Substitutions in a minibinder against a Nostoc MpsC domain protein

The target is the Na+-translocating membrane potential-generating system MpsC domain-containing protein from Nostoc.

Target sequence: MIQPTLGQLETEISDQVKNLYNQRLGQPPSQIICHFFDNEIVISLENSVTPVEETLLQGGYDNLAEQVRLYLDKLIKPQLKKIIEEIVGKPVLDLMTNTNLATGRTGIIVVLKSII

Starting binder sequence: SIDIALLQRQLRELFEALLKELDPSVRLENFRVTQDEDGDLIIEFELVGDEEEVAEVAPFFYEEDAGENRYRIKFSPSQ

Co-folded model of the target and the binder:
Amino acid sequence: MIQPTLGQLETEISDQVKNLYNQRLGQPPSQIICHFFDNEIVISLENSVTPVEETLLQGGYDNLAEQVRLYLDKLIKPQLKKIIEEIVGKPVLDLMTNTNLATGRTGIIVVLKSII
Amino acid sequence: SIDIALLQRQLRELFEALLKELDPSVRLENFRVTQDEDGDLIIEFELVGDEEEVAEVAPFFYEEDAGENRYRIKFSPSQ
């Protein structure tokens, strides 16, 4: 068995996150940056606002666009957790996400269980 | 100037995907988006399924109960 390098894991996570967002939201982010920091993973997405959110923001329905983002996060987070666990081979203890609709950036922080 | 028909399709698809994740035994029916004279968006829908299952899922979606398993959400435009 080949053991992946840290950089190979970061690339695999980025690819799978891109595929997940494309599959679920109909549009992949334009850029994904993924880095490991000890038992944490930081993932940054650019241009992650969906067409429905853009429609609502342009129409002046910012509150509904924010509510849609909450619904989208509920849909995405369980699958994102599963994908990351499969790639890294460690349990995910916590997964936190936030999206700035004005700039289109999404930040994701993943906390992994320490392997003992 | 907002395309209500497009918005209705997009939101219906999102709510259906959410239901599938939360409880596939609960169906979304009669999903409708309208805009009133003040420019408020009105989202209305029914959740159909076993009474207990519907009761667990409904709070994820609604702010106002329209009665008879109907749910209604109202959003005003930003000032």
């Amino acid at each position: 068995m080949i053991q992946p390098t840290l950089g190979q894991l970061e690339t695999e996570i980025s690819d799978q996150v891109k595929n997940l967002y494309n599959q679920r939201l109909g549009q992949p982010p334009s850029q994904i940056i993924c880095h490991f920091f000890d038992n944490e993973i930081v993932i940054s997405l650019e241009n992650s606002v969906t067409p429905v959110e853009e429609t609502l923001l342009q129409g002046g329905y910012d509150n509904l666009a924010e509510q849609v983002r909450l619904y989208l996060d509920k849909l995405i987070k369980p699958q994102l957790k599963k994908i990351i666990e499969e790639i890294v081979g460690k349990p995910v203890l916590d997964l936190m996400t936030n999206t700035n609709l004005a700039t289109g950036r999404t930040g994701i922080i993943v906390v992994l269980k320490s392997i003992i | 100037s907002i395309d209500i028909a497009l918005l209705q399709r997009q939101l219906r698809e999102l709510f259906e995907a959410l239901l599938k994740e939360l409880d596939p035994s609960v169906r979304l029916e009669n999903f409708r988006v309208t805009q009133d004279e003040d420019g408020d968006l009105i989202i209305e829908f029914e959740l159909v399924g076993d009474e207990e299952e519907v009761a667990e899922v409904a709070p994820f979606f609604y702010e106002e109960d329209a009665g008879e398993n109907r749910y209604r959400i109202k959003f005003s435009p930003s000032q």

All structures and outcomes here are computed predictions, not measurements, and real binding may differ.

1. The first candidate carries L11A/L41M, and predicted affinity decreases. Binder Leu11, in helix 1, grazes target Val52, Leu64 and Val68, while alanine reaches only Val52. On binder strand 3, Met41 trades target Tyr61 for Leu56 and Leu64. Either substitution could be responsible. The starting design remains the parent, the best design so far, from which each candidate is made.

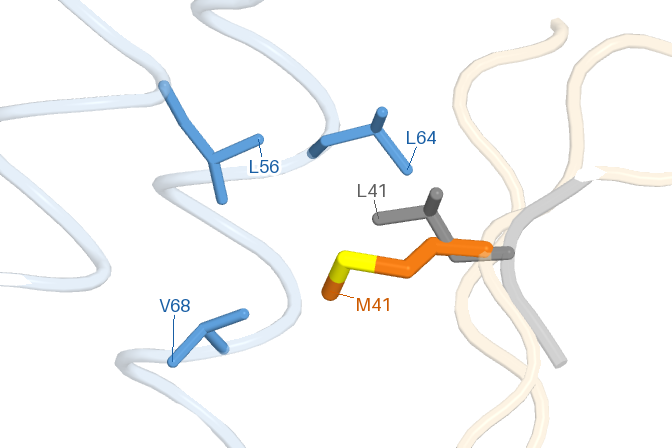
L41M near target Leu56, Leu64 and Val68, with the parent overlaid on the new pose (old side chain gray, new orange, target residues blue). Here and below, any dashes link polar atoms that lie close in one sampled model; the text counts only contacts that most of the models share.

2. With L7N/F60K, predicted affinity decreases sharply. In the parent, Leu7 of helix 1 rests on target Leu56, and Phe60 of helix 2 on target Lys74. The candidate cannot be placed reliably, so its contacts are unknown. Asparagine may spoil a hydrophobic contact, and the new lysine may repel Lys74.

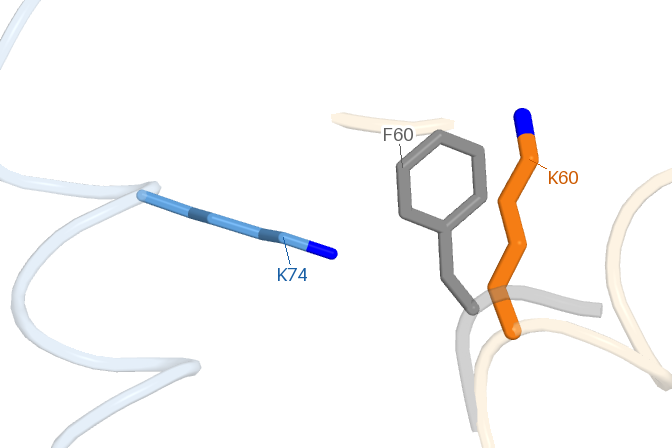
F60K beside target Lys74.

3. I2Y/L14N brings a large decrease in predicted affinity. Tyr2, in a binder loop, keeps isoleucine's contacts with target Thr55 and Tyr61 and adds Gly59. In helix 1, binder Leu14 nestles against target Val68, Tyr71 and Leu72, whereas asparagine only skims the surface. A polar amide facing this hydrophobic patch is the likelier cause.

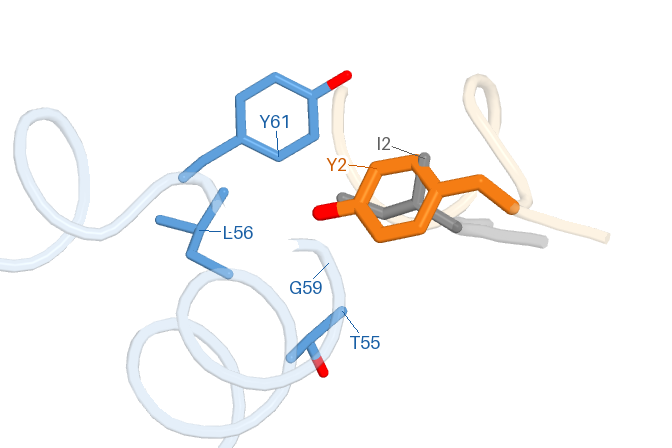
I2Y with target Thr55, Leu56, Gly59 and Tyr61.

4. L18M/G39F leaves predicted affinity essentially unchanged. In binder helix 1, Met18 keeps leucine's contact with target Tyr71 but loses Leu75. Binder Glu21 picks up Leu75 and forms a salt bridge to target Arg24, perhaps compensating. Binder position 39, on strand 3, still hydrogen-bonds to target Tyr61 through its backbone, which needs no particular side chain. Neither substitution is kept.

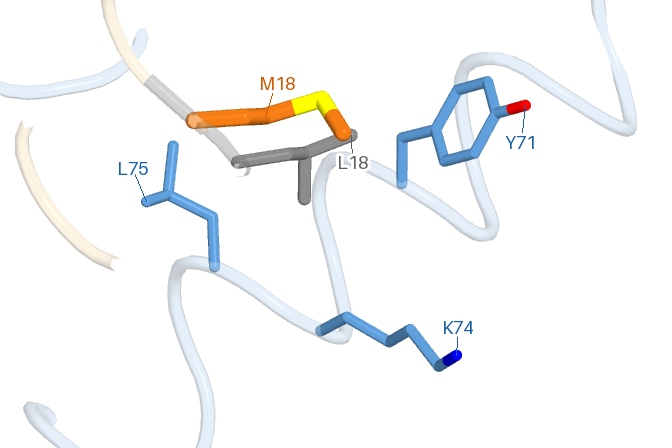
L18M near target Tyr71, Lys74 and Leu75.

5. For E46Q/F60D, predicted affinity holds about level. Binder position 46, on strand 3, has no consistent target contact in either form. Binder Asp60 lies against target Lys74, as phenylalanine does, and adds a salt bridge. Exposed charge pairs often yield little because water competes for both partners, which may apply here. The parent stays.

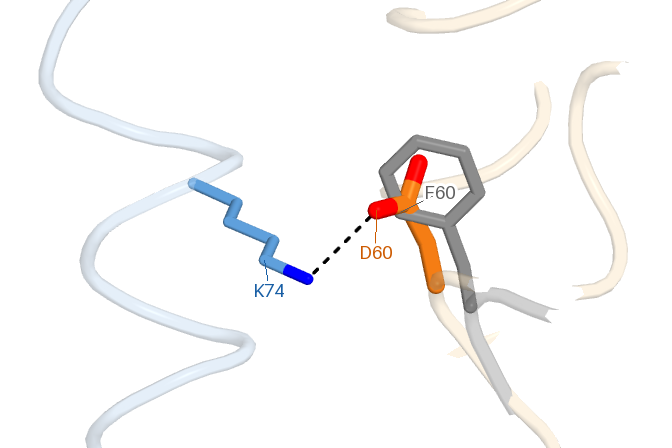
F60D next to target Lys74.

6. The candidate with L7G/L41I shows a steep decrease in predicted affinity. Binder Gly7 has no side chain to cover target Leu56, and glycine also tends to destabilize helices. Binder Ile41 retains target Tyr61 and adds Leu64, so the contacts point toward position 7 as the source of the loss.

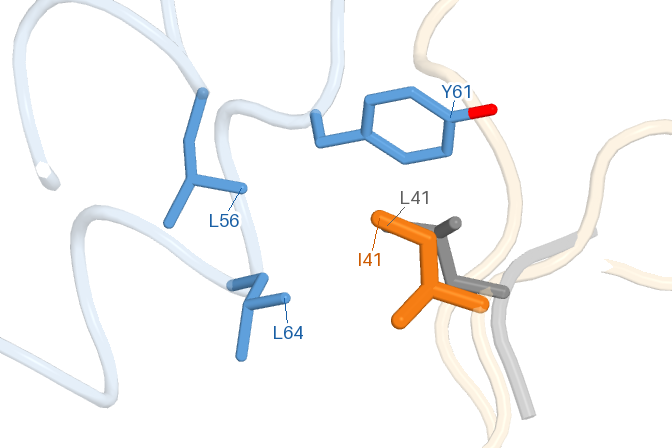
L41I among target Leu56, Tyr61 and Leu64.

7. With L41F/F75V, predicted affinity decreases greatly. Binder Phe41 adds target Leu64 to its Tyr61 contact, and binder Val75, on strand 5, still meets target Asn63, Leu64 and Gln67. However, binder Gln35 loses its hydrogen bond to Tyr61, and binder Ile2 leaves target Thr55. The new ring may crowd its neighbors, or valine may cover its patch less fully.

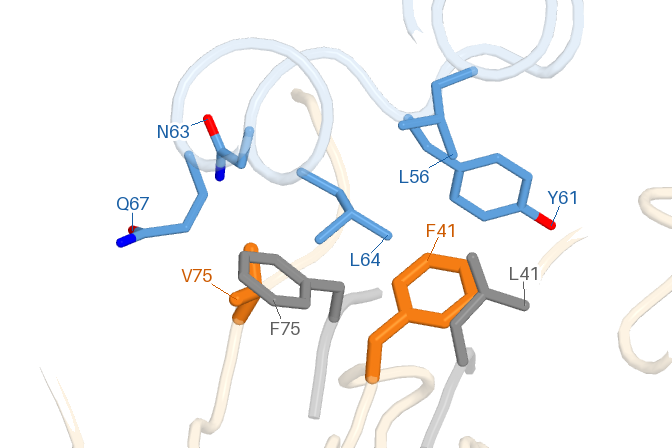
L41F/F75V with target Leu56, Tyr61, Asn63, Leu64 and Gln67.

8. L18A/A58L decreases predicted affinity. Shortening binder Leu18 to alanine preserves contact with target Leu75 but gives up Tyr71. Binder position 58, in helix 2, makes no lasting contact before or after. Since the tolerated methionine at 18 keeps Tyr71, reaching that ring may be what matters, although an effect of Leu58 on the fold cannot be excluded.

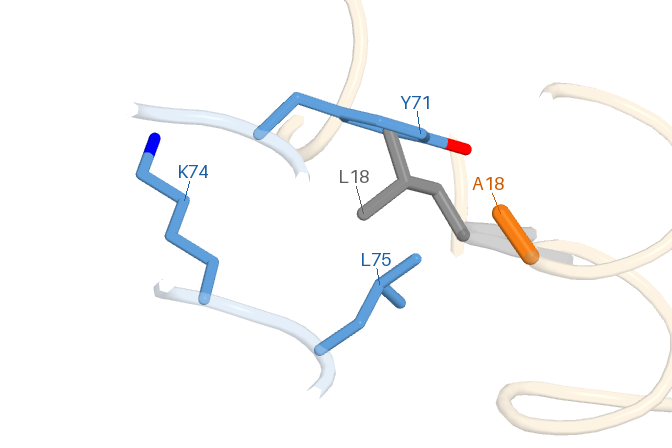
L18A near target Tyr71, Lys74 and Leu75.

9. Q10A/F60Y makes little difference to predicted affinity. In binder helix 1, alanine at 10 meets target Val52 just as glutamine does. Binder Tyr60 only brushes target Tyr71 and Lys74, in place of phenylalanine's firmer contact with Lys74. Together with the aspartate result, this suggests some latitude at 60. The parent is retained.

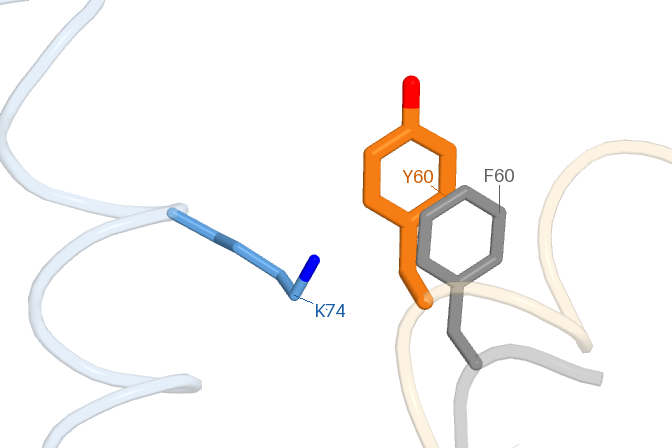
F60Y beside target Lys74.

10. For L7Q/L41F, predicted affinity decreases sharply. No dependable model of the complex emerges to show what replaces the contacts of binder Leu7 with target Leu56 and binder Leu41 with target Tyr61. Asparagine, glycine and glutamine at 7 all accompany large losses, suggesting a need for a hydrophobic side chain, but Phe41 also appears in candidate 7 and may contribute.

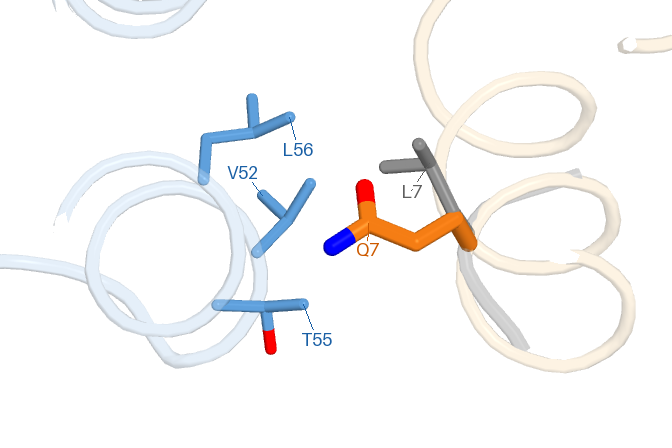
L7Q laid onto the parent's pose, near target Val52, Thr55 and Leu56.

11. With A17I/Y62E, predicted affinity increases. Binder Ala17, in helix 1, sits against target Leu75, while isoleucine lightly touches Leu75 and Arg24. Binder loop position 62 goes from no stable contact to grazing target Gln67. Elsewhere, binder Glu21 gains target Leu75 and binder Leu14 loses target Tyr71. These small shifts do not clearly explain the gain. This candidate becomes the parent, carrying both substitutions forward.

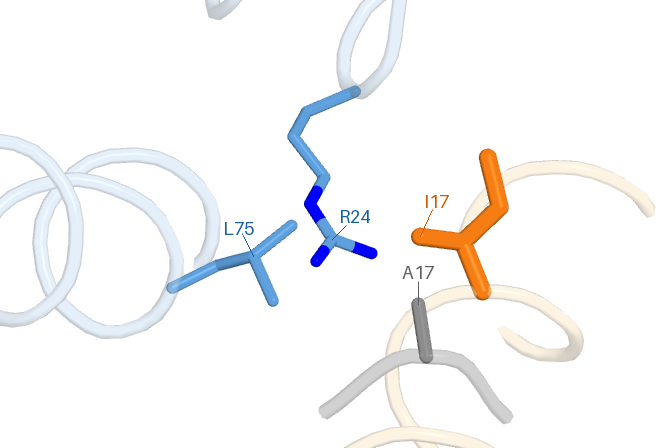
A17I with target Arg24 and Leu75.

12. L11V/F15Y greatly decreases predicted affinity relative to the new parent. Both positions lie in binder helix 1. Valine at 11 loosens leucine's contact with target Val52, while Tyr15 stays against target Tyr71. Binder Phe60 stops packing against Tyr71 and target Lys74, gaining a backbone hydrogen bond to Tyr71 instead. The shorter valine or the added hydroxyl may unsettle this hydrophobic cluster.

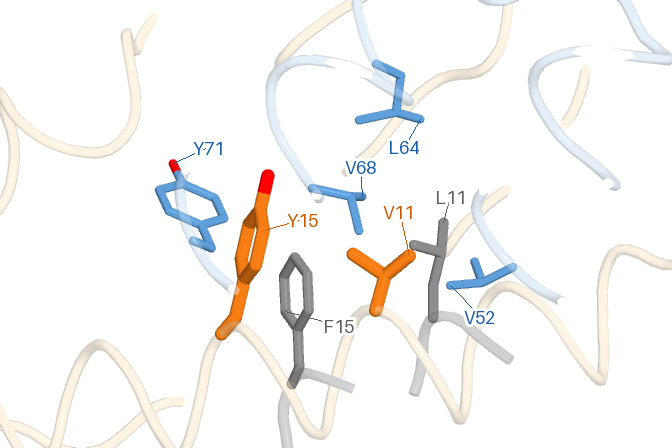
L11V/F15Y with target Val52, Leu64, Val68 and Tyr71.

13. L41E/F61A produces a large decrease in predicted affinity. Binder Glu41 replaces leucine's packing against target Tyr61 with a backbone hydrogen bond. In helix 2, binder Ala61 loses both the packing and the backbone hydrogen bond that phenylalanine makes with target Tyr71. The binder shifts, and its Gln35 and Gly39 no longer bond to target Tyr61. Stripping hydrophobic cover from both tyrosines plausibly dislodges it.

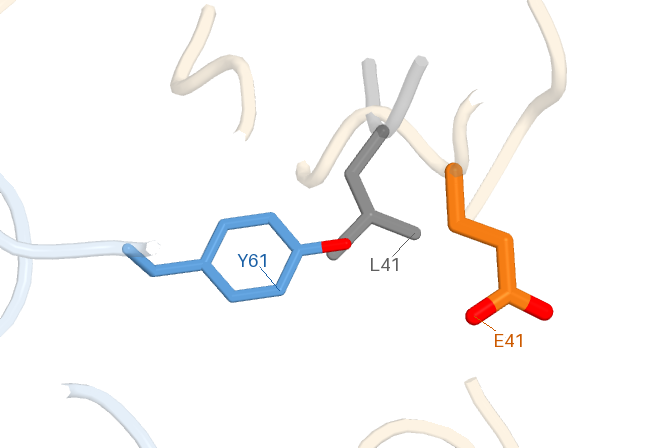
L41E beside target Tyr61, with the parent overlaid on the new pose.

14. Under Q10V/S78H, predicted affinity decreases steeply. Binder Val10 keeps target Val52 but cannot make the parent's hydrogen bond to Thr55. In the binder's terminal loop, His78 retains the backbone pairing with target Gly60 but loses serine's packing against Asp62 and its further bonds to the Gly60 and Asp62 backbones. Alanine's earlier tolerance at 10, though in a different parent, makes losing serine the stronger suspect.

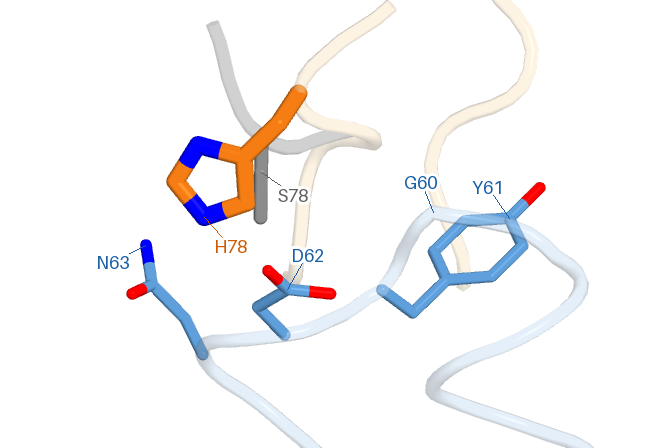
S78H near target Gly60, Tyr61, Asp62 and Asn63.

15. The F15M/I43S candidate shows a large decrease in predicted affinity. Binder Met15 lacks phenylalanine's contact with target Tyr71, and binder Ser43, on strand 3, lacks isoleucine's contact with target Leu64. New hydrogen bonds to target Gln67 and Asn63 apparently cannot make up for the hydrophobic packing lost at these sites.

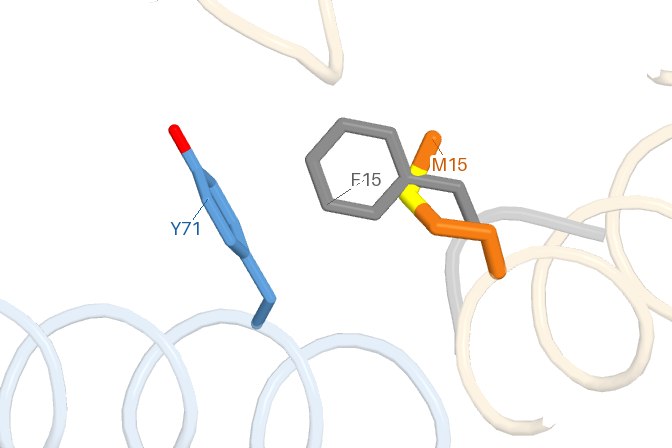
F15M with target Tyr71.

16. With L11K/F75Y, predicted affinity decreases drastically. The parent's Leu11 meets target Val52, and its Phe75 covers target Asn63, Leu64 and Gln67. The candidate's placement is too uncertain to assign contacts. Burying a lysine charge would probably be costly, and the tyrosine hydroxyl may also fit poorly.

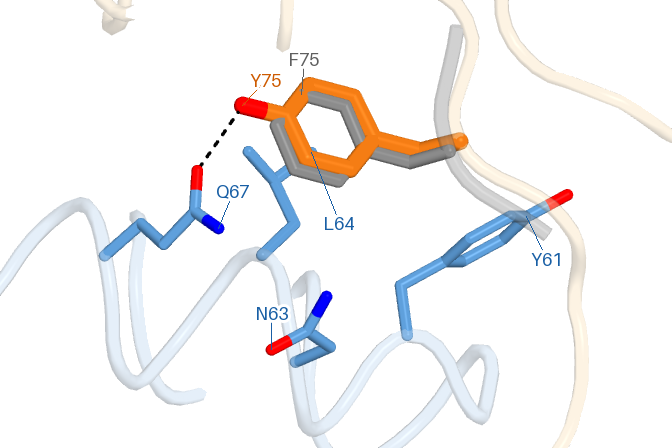
F75Y near target Tyr61, Asn63, Leu64 and Gln67.

17. F60L/F75L sharply decreases predicted affinity. Binder Leu60 keeps target Lys74 and exchanges packing against Tyr71 for a backbone hydrogen bond. Binder Leu75 loses all of phenylalanine's steady contacts, and binder Ile43 comes away from target Leu64. Given the latitude seen at 60, removing the ring at 75 is the more probable cause.

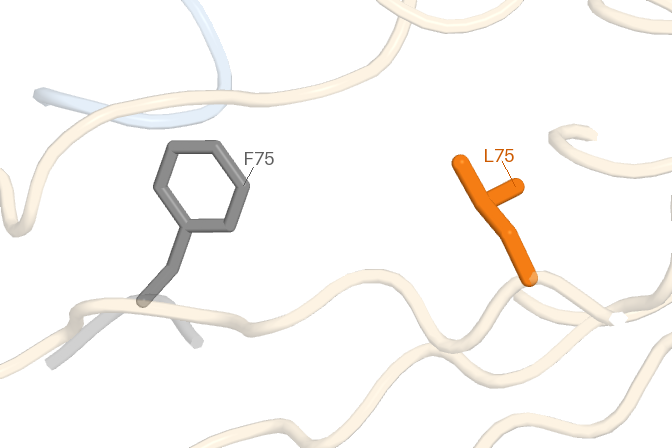
F75L with the parent overlaid on the new pose and no target residue close enough to draw.

18. For L14F/L41S, predicted affinity decreases. Binder Phe14 keeps target Val68 and Leu72 and extends to Val52 and Tyr71. Binder Ser41, however, scarcely reaches target Tyr61, and the hydrogen bonds from binder Gln35 and Gly39 to that residue disappear. Losses around Tyr61 may outweigh any benefit from the larger ring.

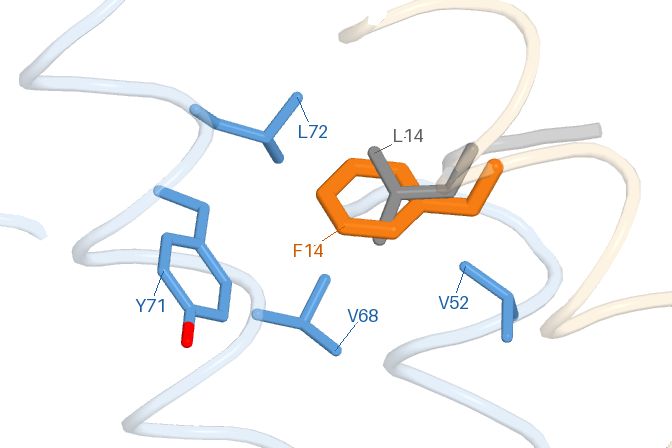
L14F among target Val52, Val68, Tyr71 and Leu72.

19. With L41I/S76G, predicted affinity increases. Binder Ile41 keeps leucine's contact with target Tyr61 and adds Leu64, while binder loop position 76 just grazes Tyr61 as either serine or glycine. Isoleucine's branching may fit this hydrophobic spot better, with Gly7 masking the benefit in candidate 6, but Gly76 could also help by relaxing the loop. Both substitutions are kept.

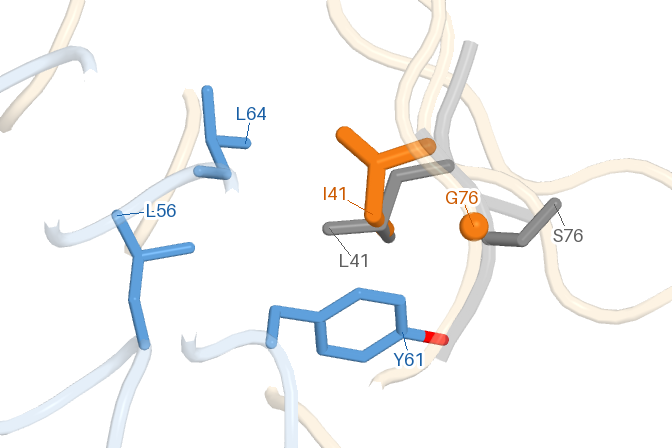
L41I/S76G with target Leu56, Tyr61 and Leu64.

Candidate 19 is the best design overall. It carries A17I/L41I/Y62E/S76G and has higher predicted affinity than the start. Its interface is confidently modelled and includes salt bridges from binder Glu21 to target Arg24 and from binder Glu62 to target Lys74.

Final binder sequence: SIDIALLQRQLRELFEILLKELDPSVRLENFRVTQDEDGDIIIEFELVGDEEEVAEVAPFFEEEDAGENRYRIKFGPSQ

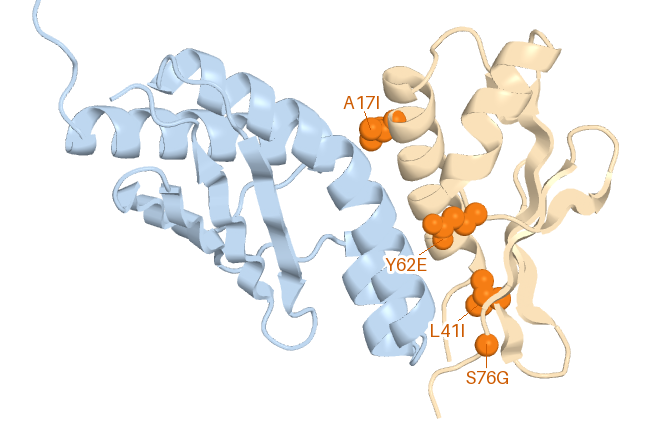
The final complex, with the target pale blue, the binder pale orange and side chains that differ from the start as orange spheres.

Because the substitutions come in pairs, preferences at single positions remain inferences. The predictions favor a hydrophobic face on binder helix 1: Leu7 against target Leu56, Leu11 against target Val52, a large nonpolar residue at 14 against target Val68 and Leu72, and Phe15 and a long nonpolar residue at 18 against target Tyr71. Binder Phe61 covers that same tyrosine. Around target Tyr61 and Leu64, they favor binder Ile41, Ile43 and Phe75, supported by hydrogen bonds from binder Gln35, Gly39 and a small Ser78.

Binder position 60 appears more permissive, accepting aspartate or tyrosine. The changes to avoid are polar, charged or much smaller side chains at the hydrophobic positions, and probably bulky rings at binder positions 41 and 78. For this target, the predictions favor preserving close hydrophobic packing over trading it for extra polar contacts.